Designing a nanobody against ribosomal protein L7/L12

The target is 50S ribosomal protein L7/L12 from Candidatus Karelsulcia muelleri.

Target sequence: MKIKKIAKELVSLTVLQINELSKILHEKYGIDDISLTTNTQNPQTSAHQKTKEKVQTKFDLILKTPGQSKLAVIKLIRSLTGHGLKDSKELVDKVPSIIKSNLNKAEAELLIKEFYKIGALAELK

Starting nanobody, numbered sequentially along the chain: EVQLVESGGGLVQAGESLRLSCAASGSVDDILLMGWYRQPPGKQREGVAAITSGDYIWYAESVKGRFAISKANAKNTVYLQMNSLRPEDTAVYYCKVIAGGGEYWGQGTQVTVSS

Co-folded model of the target and the binder:
């Protein structure tokens, strides 16, 4: 029963959530197997040899100000996060707030443009 | 949950074209972003192209001018037209969708370009 429950939970995770789980396993339990586990995306493989500095490949999207159209911002946050109306409104009211984490740079930049279109200011971090 | 079905991969010769499709089904409300990623043999997965619900488009520099992303909202489908294919475009191509608070990935479709 316990193993089947865990398997069910794992299959329901998004790629973003699996990446977070990987980080937690690495940080808390010292599990350093960075190989992909099941067709999930692993941004970290091999190739980059001698360079000591690591280029950041995952970003958080931070809402800095919702602007004048809070309802439009709330709708966009709901599409992005899946949060209910109340939770999305709270993110808009408690700026600066993290809307979504673990985005690649291209995706984050496109989403910043979507927020800007409706009058909001977001940035990646 | 959203399920993604990719199609259109295959083996082609350099200079030829392929069109990839990715159809989203299930709980497909509020699709915000659809895109394509690829993983070349022995390399890490890299972004190829993305399009938002507001029609903002991004392309990787290596494909700009050769690939075109488009979508059919009525079908919840994203397309990647790949023209002037080169051997270095050989990879498994993955569809990605951000919708309703989730990120969803397809199973991948192989594209092989021979010289």
């Amino acid at each position: 029963m316990k193993i089947k429950k865990i398997a069910k939970e794992l299959v329901s995770l998004t790629v973003l959530q699996i990446n977070e789980l990987s980080k937690i396993l690495h940080e808390k339990y010292g599990i350093d197997d960075i190989s992909l586990t099941t067709n999930t995306q692993n941004p970290q493989t091999s190739a980059h040899q001698k360079t000591k500095e690591k280029v950041q490949t995952k970003f958080d999207l931070i809402l800095k100000t919702p602007g004048q159209s809070k309802l439009a911002v709330i709708k966009l946050i709901r599409s992005l996060t899946g949060h209910g109306l109340k939770d999305s409104k709270e993110l808009v009211d408690k700026v600066p707030s993290i809307i979504k984490s673990n985005l690649n740079k291209a995706e984050a930049e496109l989403l910043i443009k979507e927020f800007y279109k409706i009058g909001a200011l977001a940035e990646l971090k | 949950e959203v399920q993604l079905v990719e199609s259109g991969g295959g083996l082609v010769q350099a200079g030829e074209s392929l069109r990839l499709s990715c159809a989203a089904s299930g709980s497909v409300d509020d699709i915000l972003l659809m895109g394509w990623y690829r993983q070349p043999p022995g390399k890490q997965r890299e972004g190829v192209a993305a399009i938002t619900s507001g029609d903002y488009i991004w392309y990787a520099e290596s494909v700009k001018g050769r690939f075109a992303i488009s979508k059919a909202n009525a079908k919840n489908t994203v397309y990647l037209q790949m023209n002037s294919l080169r051997p270095e475009d050989t990879a498994v191509y993955y569809c990605k969708v951000i919708a309703g608070g989730g990120e969803y990935w397809g199973q991948g479709t192989q594209v092989t370009v021979s010289s």

All structures and outcomes here are computed, and none has been confirmed by experiment.

What happens if the binder takes two replacements in CDR3, G101F and E103K? Computed binding goes down sharply, and the starting design remains the baseline. G101 had a backbone hydrogen bond to target S79, while E103 lay against target K100 and near the like charge of target E107. Lysine might seem the better neighbor for a glutamate, but the new design cannot be placed reliably, and neither replacement can be singled out.

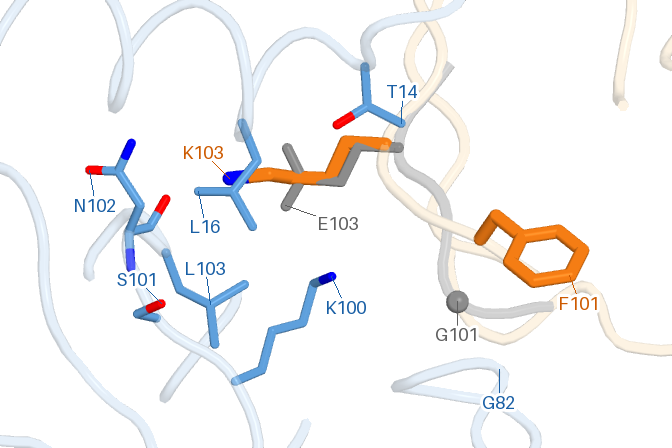
G101F and E103K overlaid on the earlier pose near target G82, K100 and L103, with old side chains gray, new ones orange and target residues blue. In every panel, a dashed line is a polar contact in that particular model; the discussion ignores those that don't recur across predictions.

How about Y56R in CDR2, together with G101D? This pair is computed to be strongly unfavorable. The tyrosine rested against K113, E114 and K117 on a target helix. Arginine could pair with the glutamate, but it would also face two lysines. With G101 changed too and no dependable pose, that repulsion is only a possible cause.

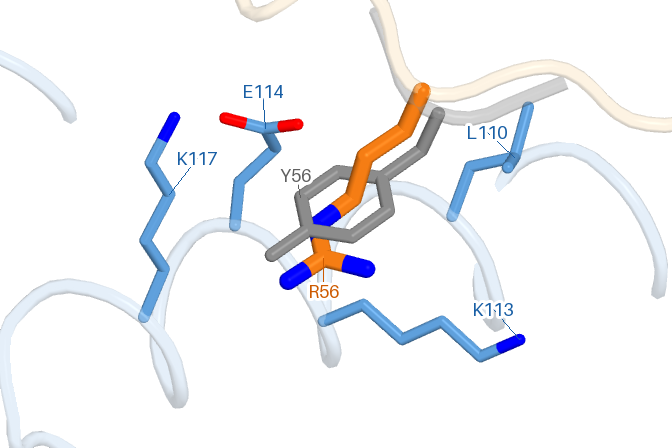
Y56R beside target K113, E114 and K117.

What do L32I and L33F do in CDR1? Computed binding stays about level, so the baseline stands. Isoleucine keeps the leucine's contacts with target L76 and L80, while trading L111 for E114. Phenylalanine meets target E107 and L110, just as L33 did. Similar greasy side chains appear to be doing similar work.

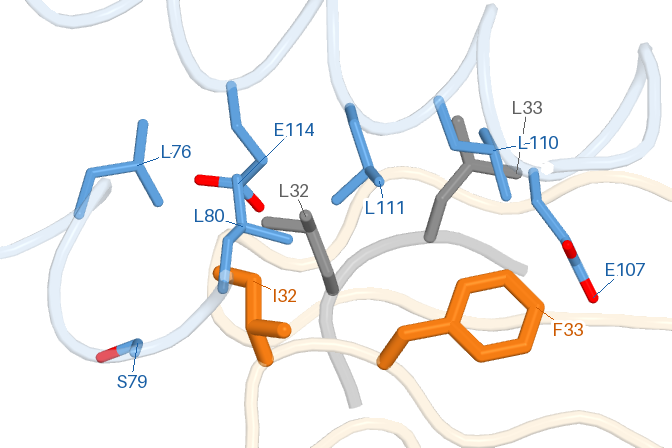
L32I and L33F among target L76, L80, E107, L110, L111 and E114.

And L32F on its own? It is expected to hurt, and is not kept. The binder's leucine sat against three target leucines, L76, L80 and L111, whereas the phenylalanine design has no trustworthy pose. Since isoleucine fits here, this hydrophobic patch probably suits a compact aliphatic side chain better than a broad, rigid ring.

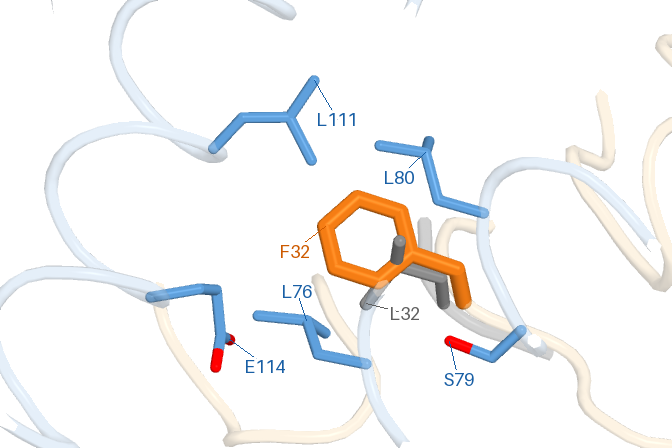
L32F with target L76, L80 and L111.

Suppose L32I is paired with S53R in CDR2? Computed binding goes up, and this design becomes the baseline. Serine hardly reached target E114, but the long arginine makes a hydrogen bond to target S79. I32 lies against target L76 and L111, and binder G101 gains a backbone bond to target L80. Meanwhile, binder D30, K96 and E103 lose some packing. The arginine's bond is a plausible source of the gain, though S53R is never tested alone.

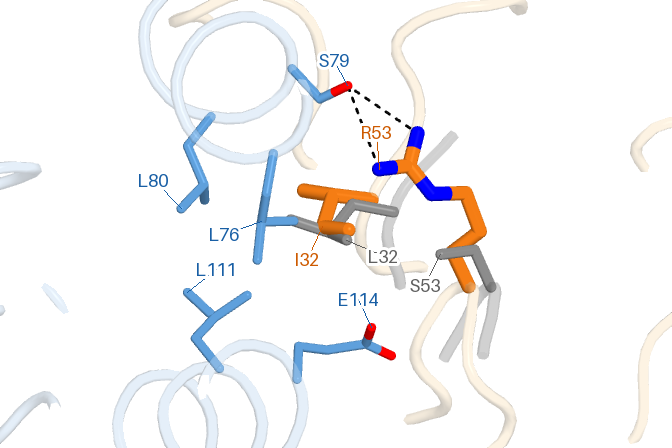
L32I and S53R near target L76, S79, L111 and E114.

What follows from A50L and Y56F, both in CDR2? The combination is computed to be favorable, and both are carried forward. Alanine only grazed target L110, while leucine reaches A106, E107 and L110. Phenylalanine keeps the tyrosine's contacts with target K113, E114 and K117, so these do not need the hydroxyl. Better filling at position 50 may explain the gain, but the two replacements share the result.

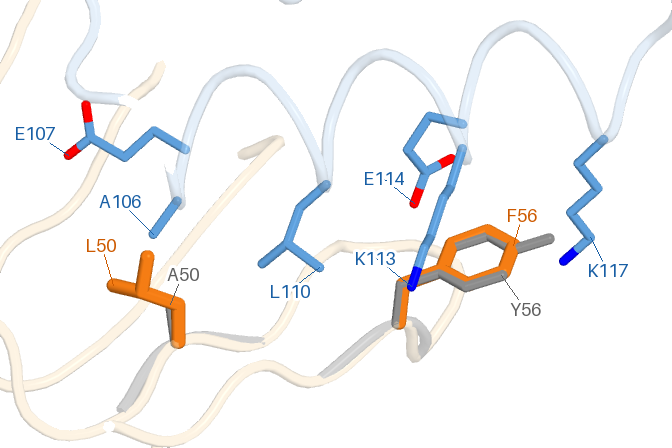
A50L and Y56F along the target helix bearing A106, E107, L110, K113, E114 and K117.

What if T52G removes a side chain from CDR2? Computed binding goes down, so the threonine stays. It packed against target L110 and E114 and hydrogen-bonded to E114, and glycine makes only glancing contact with either. Binder L33, R53 and G101 pick up contacts, but apparently not enough to replace a small residue that offers both a methyl and a hydroxyl.

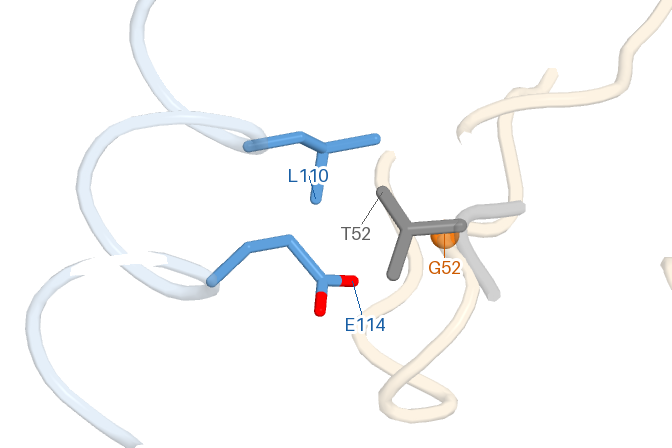
T52G next to target L110 and E114.

And adding a side chain nearby, with G54S? The predicted effect is neutral, and the baseline is unchanged. Serine preserves glycine's backbone bond to target E114, adds hydrogen bonds to E114 and K117, and leans on K117. Binder R53 also gains a backbone bond to E114. The contacts do not explain the lack of benefit, although exposed polar bonds often gain little over bonds to water.

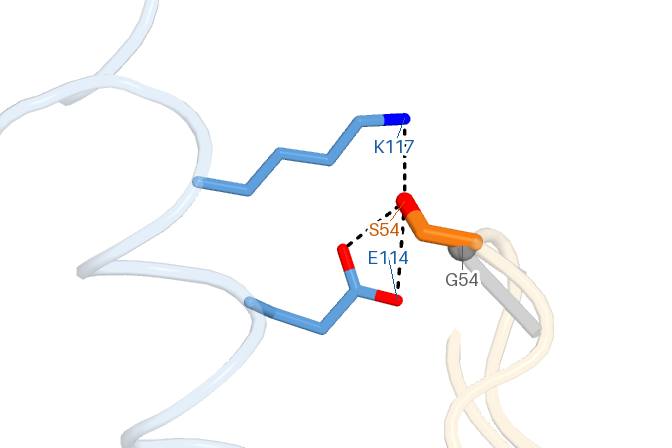
G54S with target E114 and K117, the old binder overlaid on the new pose.

What does I98M do in CDR3? It is expected to help, and joins the baseline. Isoleucine merely brushed target L80, K100, L103 and E107, whereas methionine settles against the last three. Its longer, flexible chain can probably reach the leucine and the nonpolar stems of the charged residues. Binder G101 also shifts its backbone bond from target L80 to S79.

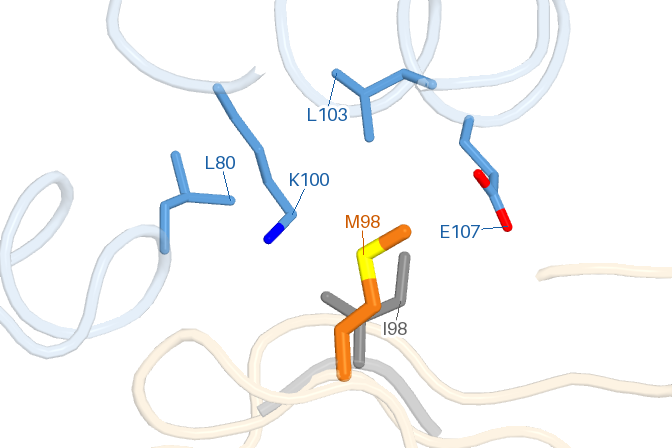
I98M among target L80, K100, L103 and E107.

How does D30T fare in CDR1? Computed binding hardly moves, and the replacement is not adopted. Aspartate and threonine both just skim target S79, which suggests that the charge at this peripheral position matters little.

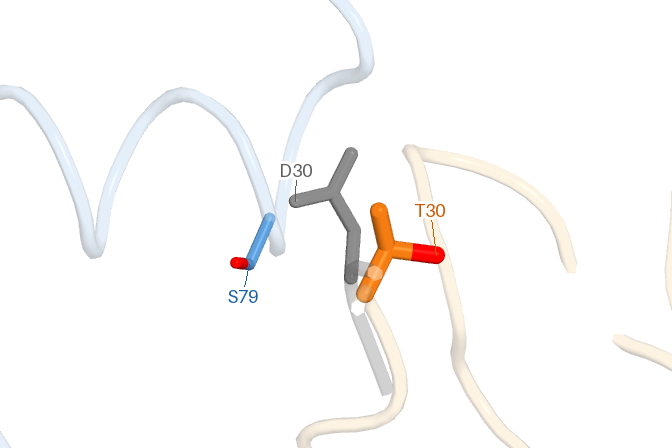
D30T near target S79.

What about F56Q in CDR2 with K96N in CDR3? Together they are computed to be highly unfavorable. Glutamine retains only target K113 of the ring's partners, losing E114 and K117. The short, neutral asparagine gives up the lysine's salt bridge to target E107. Binder G54 gains a backbone bond to target K117, but that seems poor compensation. Either loss could account for the drop, or both.

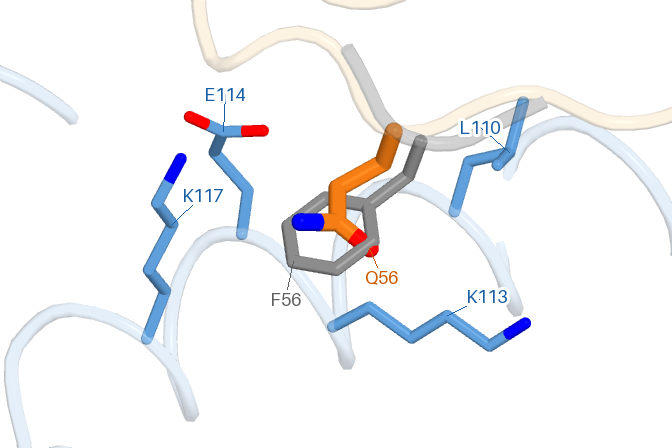
F56Q facing target K113, E114 and K117.

Where do G54R and G101S take the binder? Computed binding goes down, and the pair is set aside. Arginine keeps the backbone bond to target E114, adds a salt bridge to it, and packs against E114 and K117. Serine at 101, however, loses glycine's backbone bond to target S79 and finds no stable partner. The visible loss is in CDR3, though this design alone cannot separate the two.

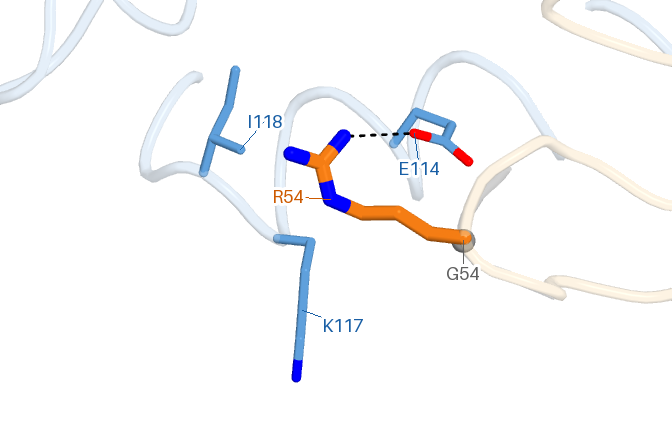
G54R near target E114, K117 and I118.

What is the effect of L50W and F56R in CDR2? They are expected to hurt badly. The leucine fitted against target A106, E107 and L110, and the phenylalanine covered K113, E114 and K117. No reliable pose emerges for the new design. Tryptophan may be too bulky, and arginine again faces two lysines, but both explanations are conjecture.

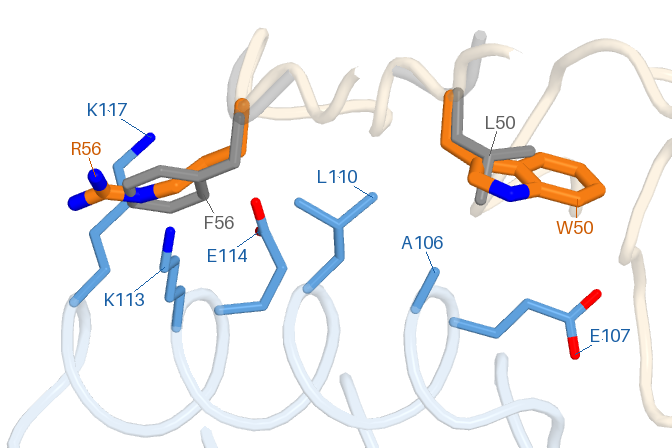
L50W and F56R beside target A106, E107, L110, K113, E114 and K117.

Suppose W58V in CDR2 is combined with G101F? Computed binding falls steeply, and neither is kept. Valine holds on to target L110 but loses the tryptophan's contact with A106. Phenylalanine forfeits the backbone bond to target S79 and only brushes T81 and G82. Every design that replaces G101 has fared worse, perhaps because a side chain hinders the close approach of the two backbones, though each also carried a second replacement.

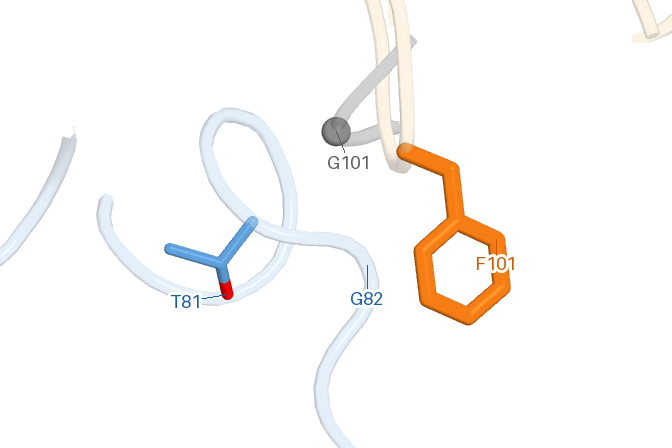
G101F near target T81 and G82, the old binder overlaid on the new pose.

What does G54R do by itself? Computed binding is essentially unchanged, so the baseline keeps its glycine. Arginine again retains the backbone bond to target E114, forms the salt bridge and rests on E114 and K117, while binder R53 gains a backbone bond to E114. As with serine, extra contacts here bring no predicted benefit. This also points to G101S as the likely cause of the drop when the two were combined.

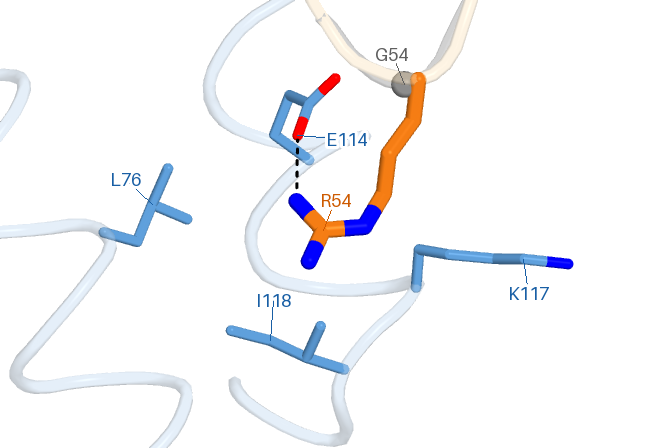
G54R with target E114 and K117, the old binder overlaid on the new pose.

How do D30L and L33V compare with the baseline in CDR1? They are computed to be about neutral, and are left out. Leucine at 30 stays as marginal to target S79 as aspartate was. Valine at 33 exchanges contact with target E107 for L111, and binder G101 gains a backbone bond to target L80. Position 33 seems to accept hydrophobic residues of several sizes.

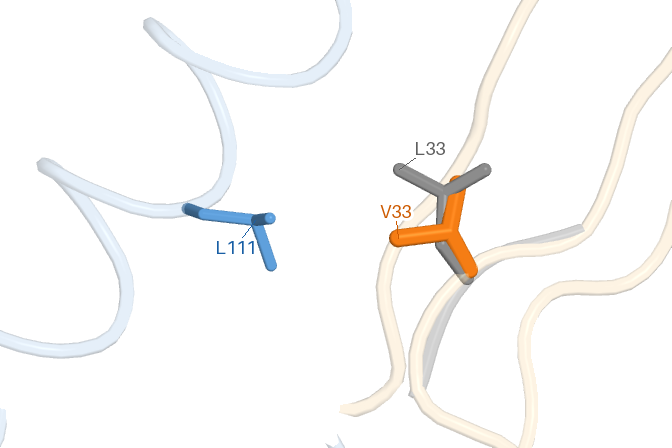
L33V beside target L111, the old binder overlaid on the new pose.

What about I57T in CDR2? It is expected neither to help nor to hurt, and the isoleucine stays. Both residues make only slight contact with target L110, so the added polarity probably has little to act on.

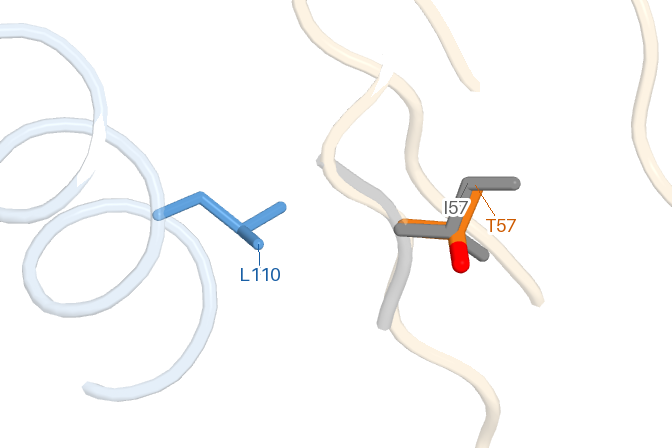
I57T near target L110.

And D30N in CDR1 with W58T in CDR2? Computed binding holds roughly steady, leaving the baseline in place. Asparagine packs against target S79, which aspartate only skimmed. Threonine keeps target L110 but loses A106, as valine did. Unless the asparagine masks a loss, the large tryptophan looks dispensable, which casts more suspicion on G101F in its pairing with W58V.

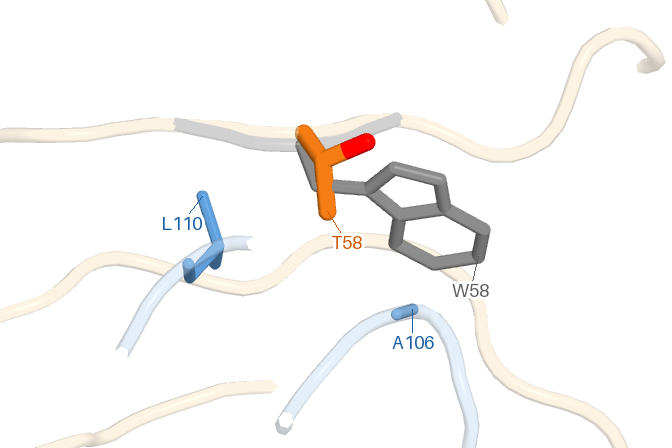
W58T with target A106 and L110, the old binder overlaid on the new pose.

The best design carries L32I, A50L, S53R, Y56F and I98M. Its computed binding is far above that of the starting nanobody, and its interface is predicted with confidence.

Its sequence is: EVQLVESGGGLVQAGESLRLSCAASGSVDDIILMGWYRQPPGKQREGVALITRGDFIWYAESVKGRFAISKANAKNTVYLQMNSLRPEDTAVYYCKVMAGGGEYWGQGTQVTVSS

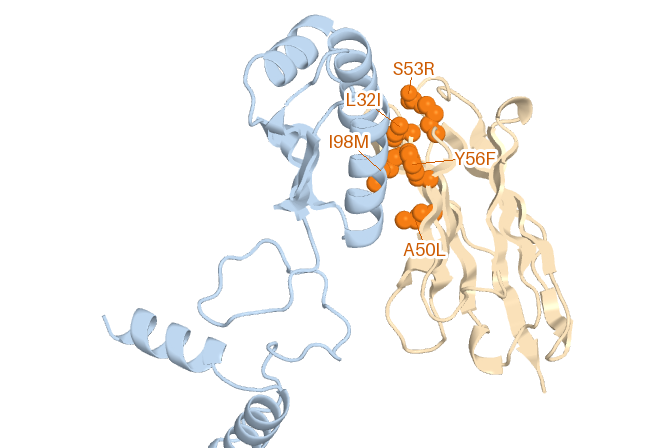
The whole final complex, with the target pale blue, the binder pale orange and the side chains that differ from the start as orange spheres.

So what does this target want from a binder? The predictions favor well-fitted nonpolar side chains: leucine or isoleucine at binder position 32 against target L76 and L80, leucine at 50 against A106, E107 and L110, an aromatic ring at 56 across K113, E114 and K117, and methionine at 98 against K100, L103 and E107.

Polar contacts surround that packing. Binder T52 and the G54 backbone bond to target E114, while K96 forms a salt bridge to target E107. Framework Y37, never varied, bonds to target N104 and E107. Target S79 engages binder R53 and the backbones of G100 and G101.

Binder positions 30, 33, 54, 57 and perhaps 58 tolerate change, with no predicted gain. The predictions argue against a ring at 32, stripping the side chain from 52, and replacing G101. Less certainly, since they were tried only in pairs, they also disfavor tryptophan at 50, arginine or glutamine at 56, asparagine at 96 and lysine at 103.